# Designing a nanobody against phospholipase C epsilon-1

Our target comes from 1-phosphatidylinositol 4,5-bisphosphate phosphodiesterase epsilon-1: SFIVSHLLSSFYFQIVSGQNVCPSNSAGSPCIEVDVLGMPVDSCHFRTKPIHRNTLNPMWNEHFQFTVHFEELCFLRVAVVENNSSQTTAQRTLPLKALKPGYRHVQLRTQHNEPLEVSSLFIYSPQNRGRSHRRRHSPHPCCSVQRRNVRPSSTPGDGAWSSWS

Our starting nanobody is: QVQLQESGGGLVQPGGSLRLSCAASGDISSILEMGWYRQSPGKQRELVATILIDGTTIHVYSVKGRFTISRENAKNAWYLQMNSLKPEDTGVYYCHARVRGPTHSWGQGTQVTVSS

Predicted complex (target, then binder):
Amino acid sequence: SFIVSHLLSSFYFQIVSGQNVCPSNSAGSPCIEVDVLGMPVDSCHFRTKPIHRNTLNPMWNEHFQFTVHFEELCFLRVAVVENNSSQTTAQRTLPLKALKPGYRHVQLRTQHNEPLEVSSLFIYSPQNRGRSHRRRHSPHPCCSVQRRNVRPSSTPGDGAWSSWS
Amino acid sequence: QVQLQESGGGLVQPGGSLRLSCAASGDISSILEMGWYRQSPGKQRELVATILIDGTTIHVYSVKGRFTISRENAKNAWYLQMNSLKPEDTGVYYCHARVRGPTHSWGQGTQVTVSS
Repeated sequence: SFIVSHLLSSFYFQIVSGQNVCPSNSAGSPCIEVDVLGMPVDSCHFRTKPIHRNTLNPMWNEHFQFTVHFEELCFLRVAVVENNSSQTTAQRTLPLKALKPGYRHVQLRTQHNEPLEVSSLFIYSPQNRGRSHRRRHSPHPCCSVQRRNVRPSSTPGDGAWSSWS
Repeated sequence: QVQLQESGGGLVQPGGSLRLSCAASGDISSILEMGWYRQSPGKQRELVATILIDGTTIHVYSVKGRFTISRENAKNAWYLQMNSLKPEDTGVYYCHARVRGPTHSWGQGTQVTVSS
């Protein structure tokens, strides 16, 4: 075929609600920003509407659908952004392949990737996103990936972004 | 607005090494990915390596084991250490940042030439 669609994978998930999502700004109006990271061709961005002045138990009930070419090289970042200040108050980055089906709580972290004990998102992903005919455990043939638990060649503060904020 | 400044390119013999540097300024808290791309003569710009905000690194297989991307948070900078350089590595190397809200910032490029 002159049209090659191999490596295409479809993803759906829903941002249902949050718990204590702006610990640094309890009067804030949180949005959730969702980014697919890793490969530029698979780059995408979504943003929910804000929930007015409710950081304790906001409910968005918004869903996102997207496709990627290189699922094994993609990461899903969810970030809580306070709508008025544009401050990111919490975030989590996960490998796209780690997104399990069903309802789950995702523990949030600071921008420095430090866990927040009482801050989480409640999300839903379909139980079966469709079976892939390609082996999803194989590295992409043109790329290799090192997980975030591997020591990068960076300065102290591995996994933290303190000097960037 | 994020501004990127590359340095470290040049002429080197096959088997040699170079270290490229990229310094970022402006709204650096919005950067989610930091990377290096290259454009070889007669080819499209291609990914060389990228590092994500959580520290995960990605290298294309043609440079695996020879090139290493790294970052230095205190200096708002990232680097590409290029070892065992080959003539096919010749090209213009661009520093890249993917920014929240999804925009991309690019440096002006630095020439790397590998020839005997």

Let's look at the site. The target offers a hydrophobic patch, Leu37 and Phe75, beside the charged Glu33, Asp35 and Arg77. The nanobody's CDR1 and CDR2 loops cover the patch, while CDR3 arginines pair with the acids. The starting design also touches the target's tail, between Cys142 and Trp164.

Numbering is sequential along each chain, with no antibody scheme. Every structure and binding change here is a computational prediction, not a measurement.

## Trial 1: Leu52Met

We begin with Leu52Met in CDR2, where leucine rests against the target's Gly38 and Phe75. Next to the starting design, this variant is predicted to bind about equally well.

The pose shifts, and methionine meets the target's Leu37 and Phe75. One flexible hydrophobic side chain apparently substitutes for another, and leucine stays.

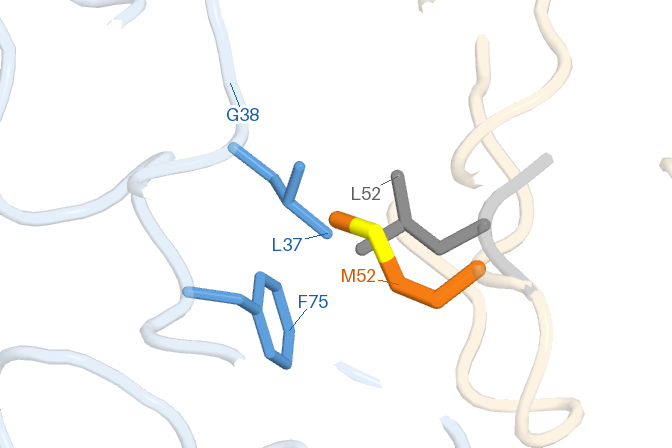
Leu52Met, with the old side chain gray, the new one orange, and target Leu37, Gly38 and Phe75 blue. Each close-up shows one of several predicted models, with close polar atoms joined by dashes; the text goes by what most predictions agree on, which may be fewer bonds.

## Trial 2: Asp54Arg

Asp54Arg reverses a CDR2 charge that lies against the target's Thr93 and Arg148. So, this variant versus the best design so far: predicted binding is far weaker.

No reliable pose emerges. A long, positive side chain may be crowded here, or repelled by the target's Arg148.

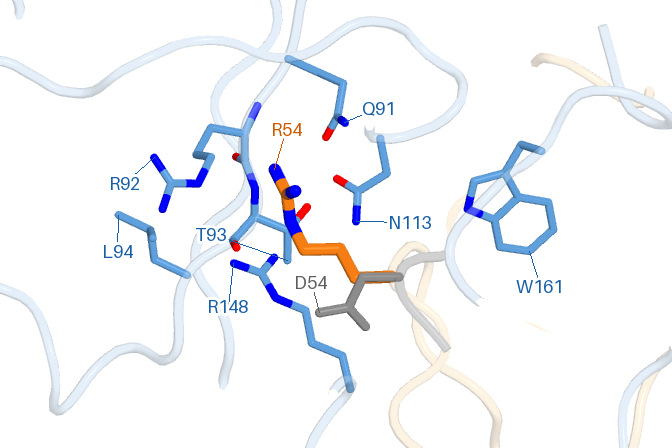
Asp54Arg, overlaid on the earlier pose, with target Thr93, Asn113 and Arg148.

## Trial 3: Leu32Val + Arg100Lys

Now take Leu32Val + Arg100Lys. In CDR1, Leu32 touches the target's Asp35, Leu37 and Arg77. In CDR3, Arg100 forms a salt bridge with target Glu33, close to the positive Arg47. This mutant should bind less avidly than the best design so far.

Lysine keeps the bridge, but valine reaches only the target's Arg77. The pose shifts, and CDR2 loses backbone hydrogen bonds to target Ser144 and Gln146. Reduced packing is a plausible cause, though either edit could be responsible.

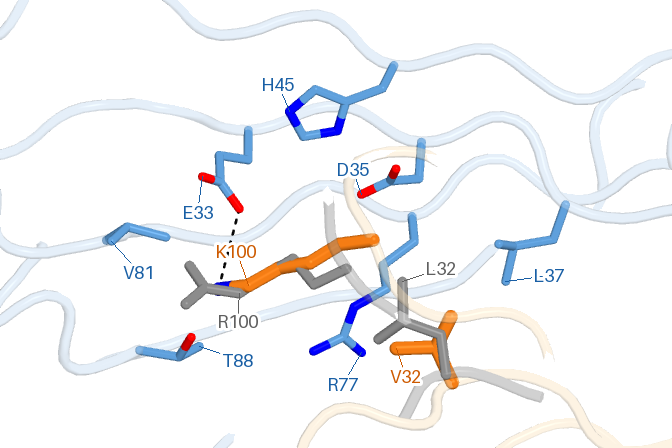
Leu32Val + Arg100Lys, with target Glu33, Asp35, Leu37, His45 and Arg77.

## Trial 4: Asp54Trp + Arg98Phe

Asp54Trp + Arg98Phe replaces two charges with aromatic rings. Asp54 touches the target's Thr93 and Arg148. Arg98, in CDR3, forms a salt bridge with target Asp35 and hydrogen bonds to Ser43 and the backbone of Val36 and Cys44. Next to the best design so far, the variant is predicted to bind far worse.

Its placement is uncertain. Phenylalanine cannot make arginine's polar bonds, which probably matters, but tryptophan's bulk may contribute too.

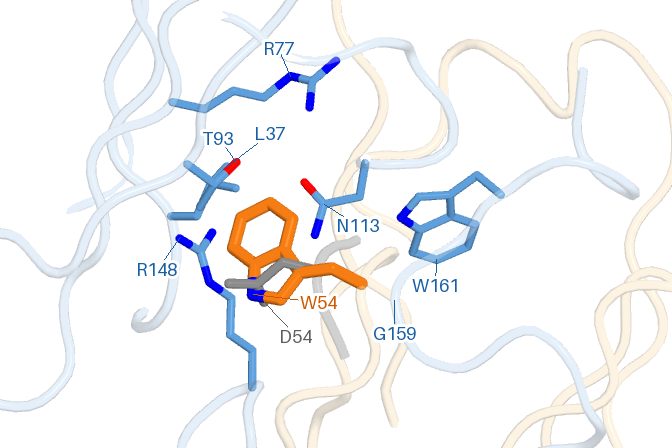
Asp54Trp, overlaid on the earlier pose, with target Thr93, Arg148 and Trp161.

## Trial 5: Leu32Glu

Leu32Glu puts an acid where CDR1 meets the target's Asp35, Leu37 and Arg77. How does it compare with the best design so far? Computed binding is far weaker.

There is no dependable pose to inspect. Glutamate might have paired with the target's Arg77, but burying a charge beside its Leu37 and acidic Asp35 likely costs more.

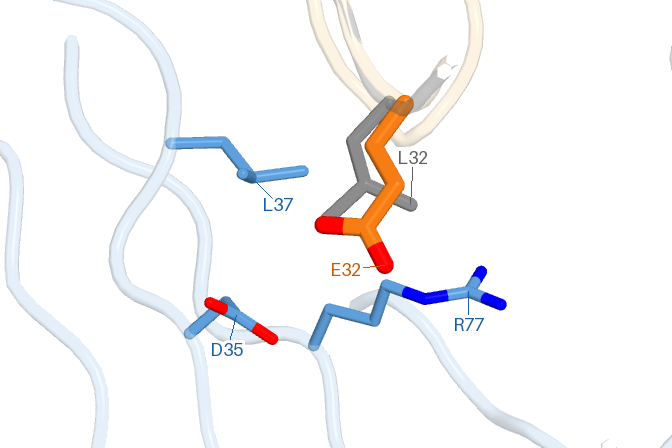
Leu32Glu, overlaid on the earlier pose, with target Asp35, Leu37 and Arg77.

## Trial 6: Val99Ala + Pro102Asn

Both edits in Val99Ala + Pro102Asn fall in CDR3. Val99 has no consistent partner, while Pro102 leans on the target's His45. This mutant should bind more avidly than the best design so far.

In a shifted pose, Asn102 hydrogen bonds to the target's Ser43 and sits against Ser43 and Cys44. Ala99 makes no lasting contact. The new bond may explain the gain, although either edit could help the loop settle. We carry both forward.

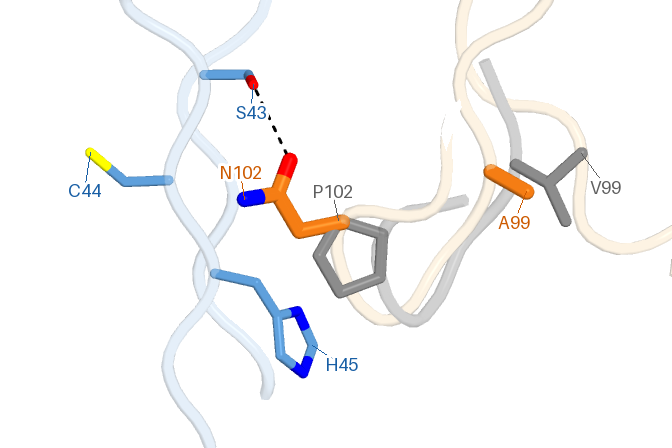
Val99Ala + Pro102Asn, with target Ser43, Cys44 and His45.

## Trial 7: Leu52Gln + Thr57Gly

Leu52Gln + Thr57Gly takes us back to CDR2. Leu52 now touches the target's Leu37 and Phe75, and Thr57 bonds backbone to backbone with its Gln146. Next to the best design so far, the variant is expected to bind far worse.

It cannot be placed with confidence. Glutamine brings a polar group to a hydrophobic patch, and glycine loosens the backbone; either could unsettle the loop.

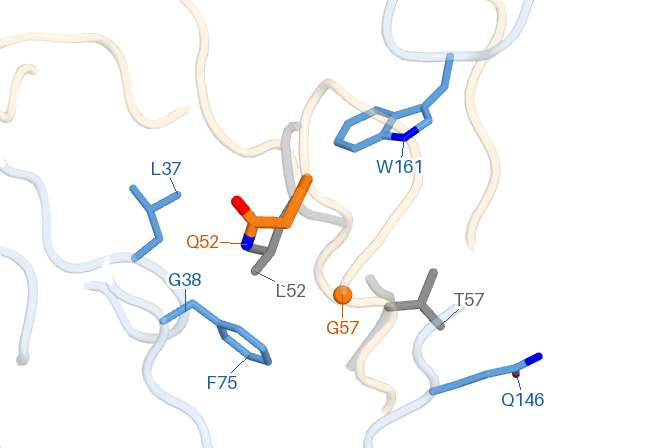
Leu52Gln + Thr57Gly, overlaid on the earlier pose, with target Leu37, Phe75 and Gln146.

## Trial 8: His59Asn + His104Gln

His59Asn + His104Gln trades two rings for amides. In CDR2, His59 shares a backbone hydrogen bond with target Ser144. In CDR3, His104 touches target Pro40 and hydrogen bonds to Ser43. So, this pair versus the best design so far: modelled binding is much weaker.

The pose shifts, and neither new residue holds a contact. The nanobody's Asn102 also leaves target Cys44, and its Trp78 leaves target Trp164. Perhaps an amide cannot reproduce histidine's fit at one or both positions.

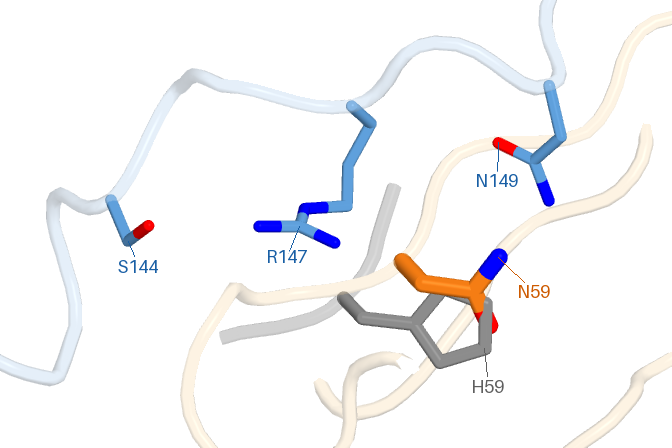
His59Asn, with target Ser144, Arg147 and Asn149.

## Trial 9: Gly101Leu

Gly101Leu adds a side chain where CDR3 only grazes the target's Asp35 and His45. The mutant should bind about as well as the best design so far.

Leucine settles against target His45 as the pose shifts. That contact apparently adds little, so glycine stays.

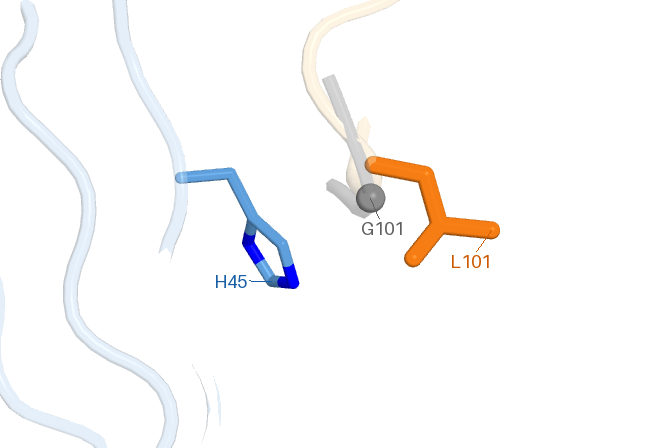
Gly101Leu, with target His45.

## Trial 10: Ile28Leu + Arg98Lys

Consider Ile28Leu + Arg98Lys. In CDR1, Ile28 touches the target's Trp164. Arg98 bridges to target Asp35, lies against Leu37 and bonds to the backbone of Val36 and Cys44. Next to the best design so far, the variant is predicted to bind far worse.

We get no trustworthy pose. Lysine keeps the charge but lacks arginine's flat, branched array of hydrogen bond donors. That is a likely cause, though the CDR1 edit may share the blame.

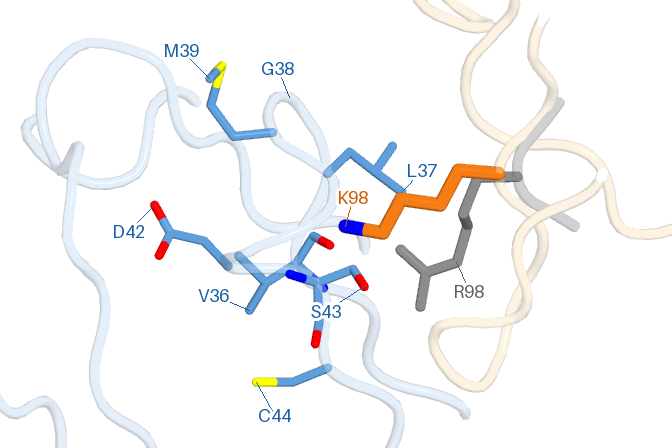
Arg98Lys, overlaid on the earlier pose, with target Val36, Leu37, Ser43 and Cys44.

## Trial 11: Ile53Ser + Ile58Leu

Ile53Ser + Ile58Leu changes two CDR2 residues facing the target's tail: Ile53 touches its Trp161, and Ile58 its Cys143. So, this variant versus the best design so far: predicted binding is tighter.

The pose is different. Leu58 now nestles against the target's Leu73 and Phe75, while Ser53 just brushes its Arg77. Fuller coverage of the hydrophobic patch may be the reason, but we cannot separate the edits. Both go forward.

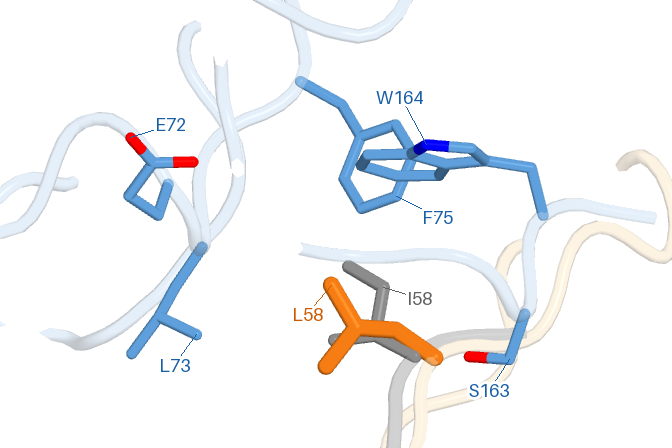
Ile58Leu, with the old binder overlaid on the new pose, and target Glu72, Leu73 and Phe75.

## Trial 12: Arg100Leu

Arg100Leu removes a CDR3 charge that pairs with the target's Glu33 but also sits near its positive Arg47. This mutant should bind far less avidly than the best design so far.

No convincing pose appears. The salt bridge seems to be worth more than any relief from repulsion.

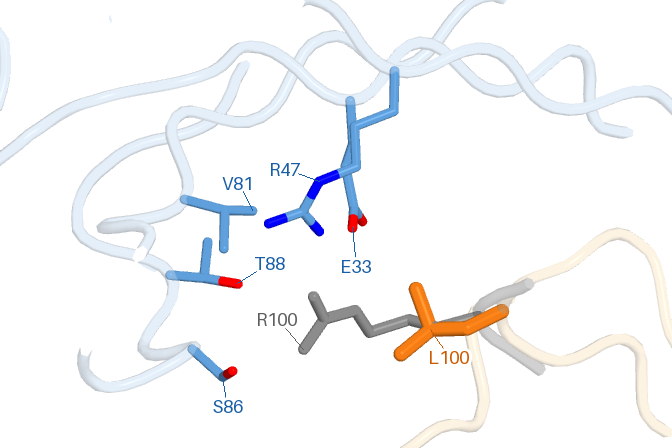
Arg100Leu, overlaid on the earlier pose, with target Glu33 and Arg47.

## Trial 13: Leu52Phe + His104Asn

Leu52Phe + His104Asn enlarges the CDR2 residue on the target's Leu37 and Phe75, and shrinks the CDR3 residue at its Pro40 and Ser43. Next to the best design so far, the variant is computed to bind much worse.

The pose is unresolved. A rigid ring may crowd the patch, or asparagine may fall short of histidine's partners.

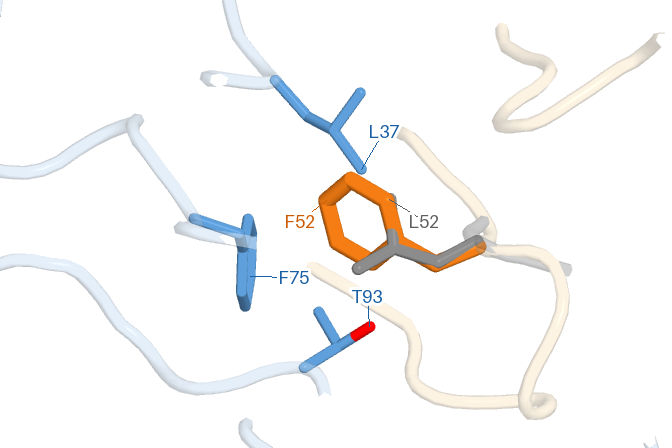
Leu52Phe, overlaid on the earlier pose, with target Leu37, Phe75 and Thr93.

## Trial 14: Glu33Met

Glu33Met changes the nanobody's own Glu33, in CDR1, which hydrogen bonds to the backbone of target Gly38. And against the best design so far? The variant is predicted to bind tighter.

Methionine lies against the target's Leu37 and Gly38. As the pose shifts, nanobody Leu52 leaves target Leu37, and Asn102 loses a bond to the backbone of target Ser43. A nonpolar side chain probably suits this patch better than a partly buried acid. We keep the edit.

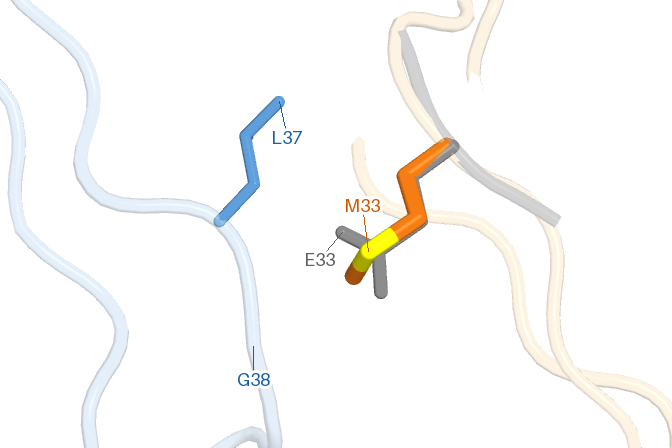
Glu33Met, with target Leu37 and Gly38.

## Trial 15: Leu32Phe + Asn102Tyr

Leu32Phe + Asn102Tyr introduces rings into CDR1 and CDR3. Leu32 touches the target's Asp35, Leu37 and Arg77; Asn102 bonds to its Ser43 and also touches its Cys44 and His45. The mutant should bind far less avidly than the best design so far.

Without a reliable pose, we can only suspect that one or both rings are too bulky.

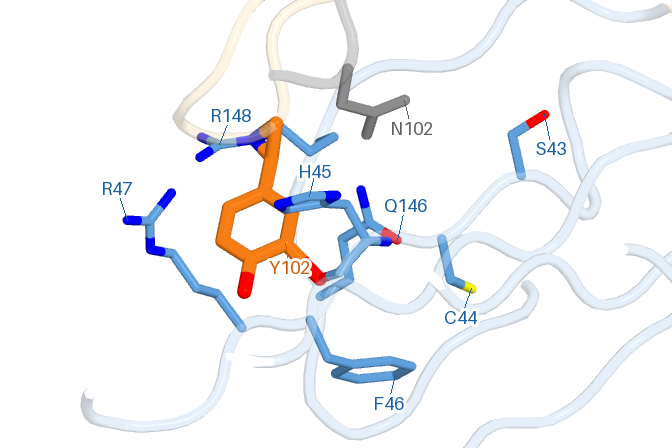
Asn102Tyr, with target Ser43, Cys44 and His45.

## What this target wants

The overall best design comes from trial 14 and carries Glu33Met + Ile53Ser + Ile58Leu + Val99Ala + Pro102Asn: QVQLQESGGGLVQPGGSLRLSCAASGDISSILMMGWYRQSPGKQRELVATILSDGTTLHVYSVKGRFTISRENAKNAWYLQMNSLKPEDTGVYYCHARARGNTHSWGQGTQVTVSS

It is predicted to bind far better than the start, through a confidently modelled interface that no longer includes the target's tail.

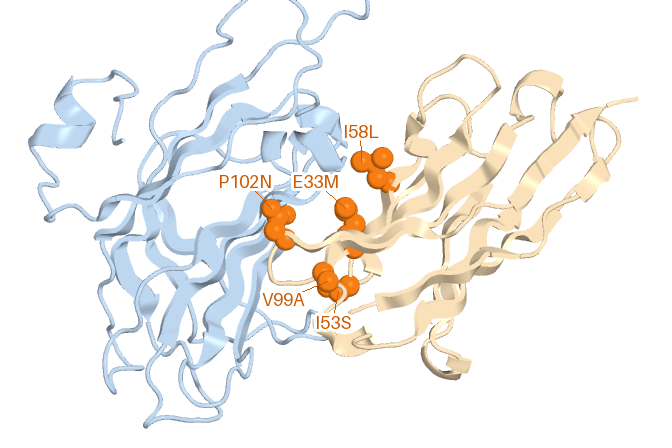
The final complex, with the target pale blue, the binder pale orange, and side chains that differ from the start as orange spheres.

So what do the predictions favor? Over the target's Leu37, Leu73 and Phe75, they favor medium-sized hydrophobic side chains: the nanobody's Leu32, Met33, Leu52 and Leu58, supported by framework Leu47. Methionine is also tolerated at 52.

In CDR3, they favor specific polar partners: Arg98 for the target's Asp35 and nearby backbone, Arg100 for its Glu33, and Asn102 and His104 for its Ser43. The nanobody's Tyr37, His96, His104 and Trp106 gather around target Pro40.

They argue against an acid at nanobody position 32, arginine in place of Asp54, and losing the positive charge at 100. More tentatively, because those edits come in pairs, they suggest keeping Arg98 and His104, keeping 52 nonpolar, and avoiding aromatic rings at 32, 52, 54 and 102.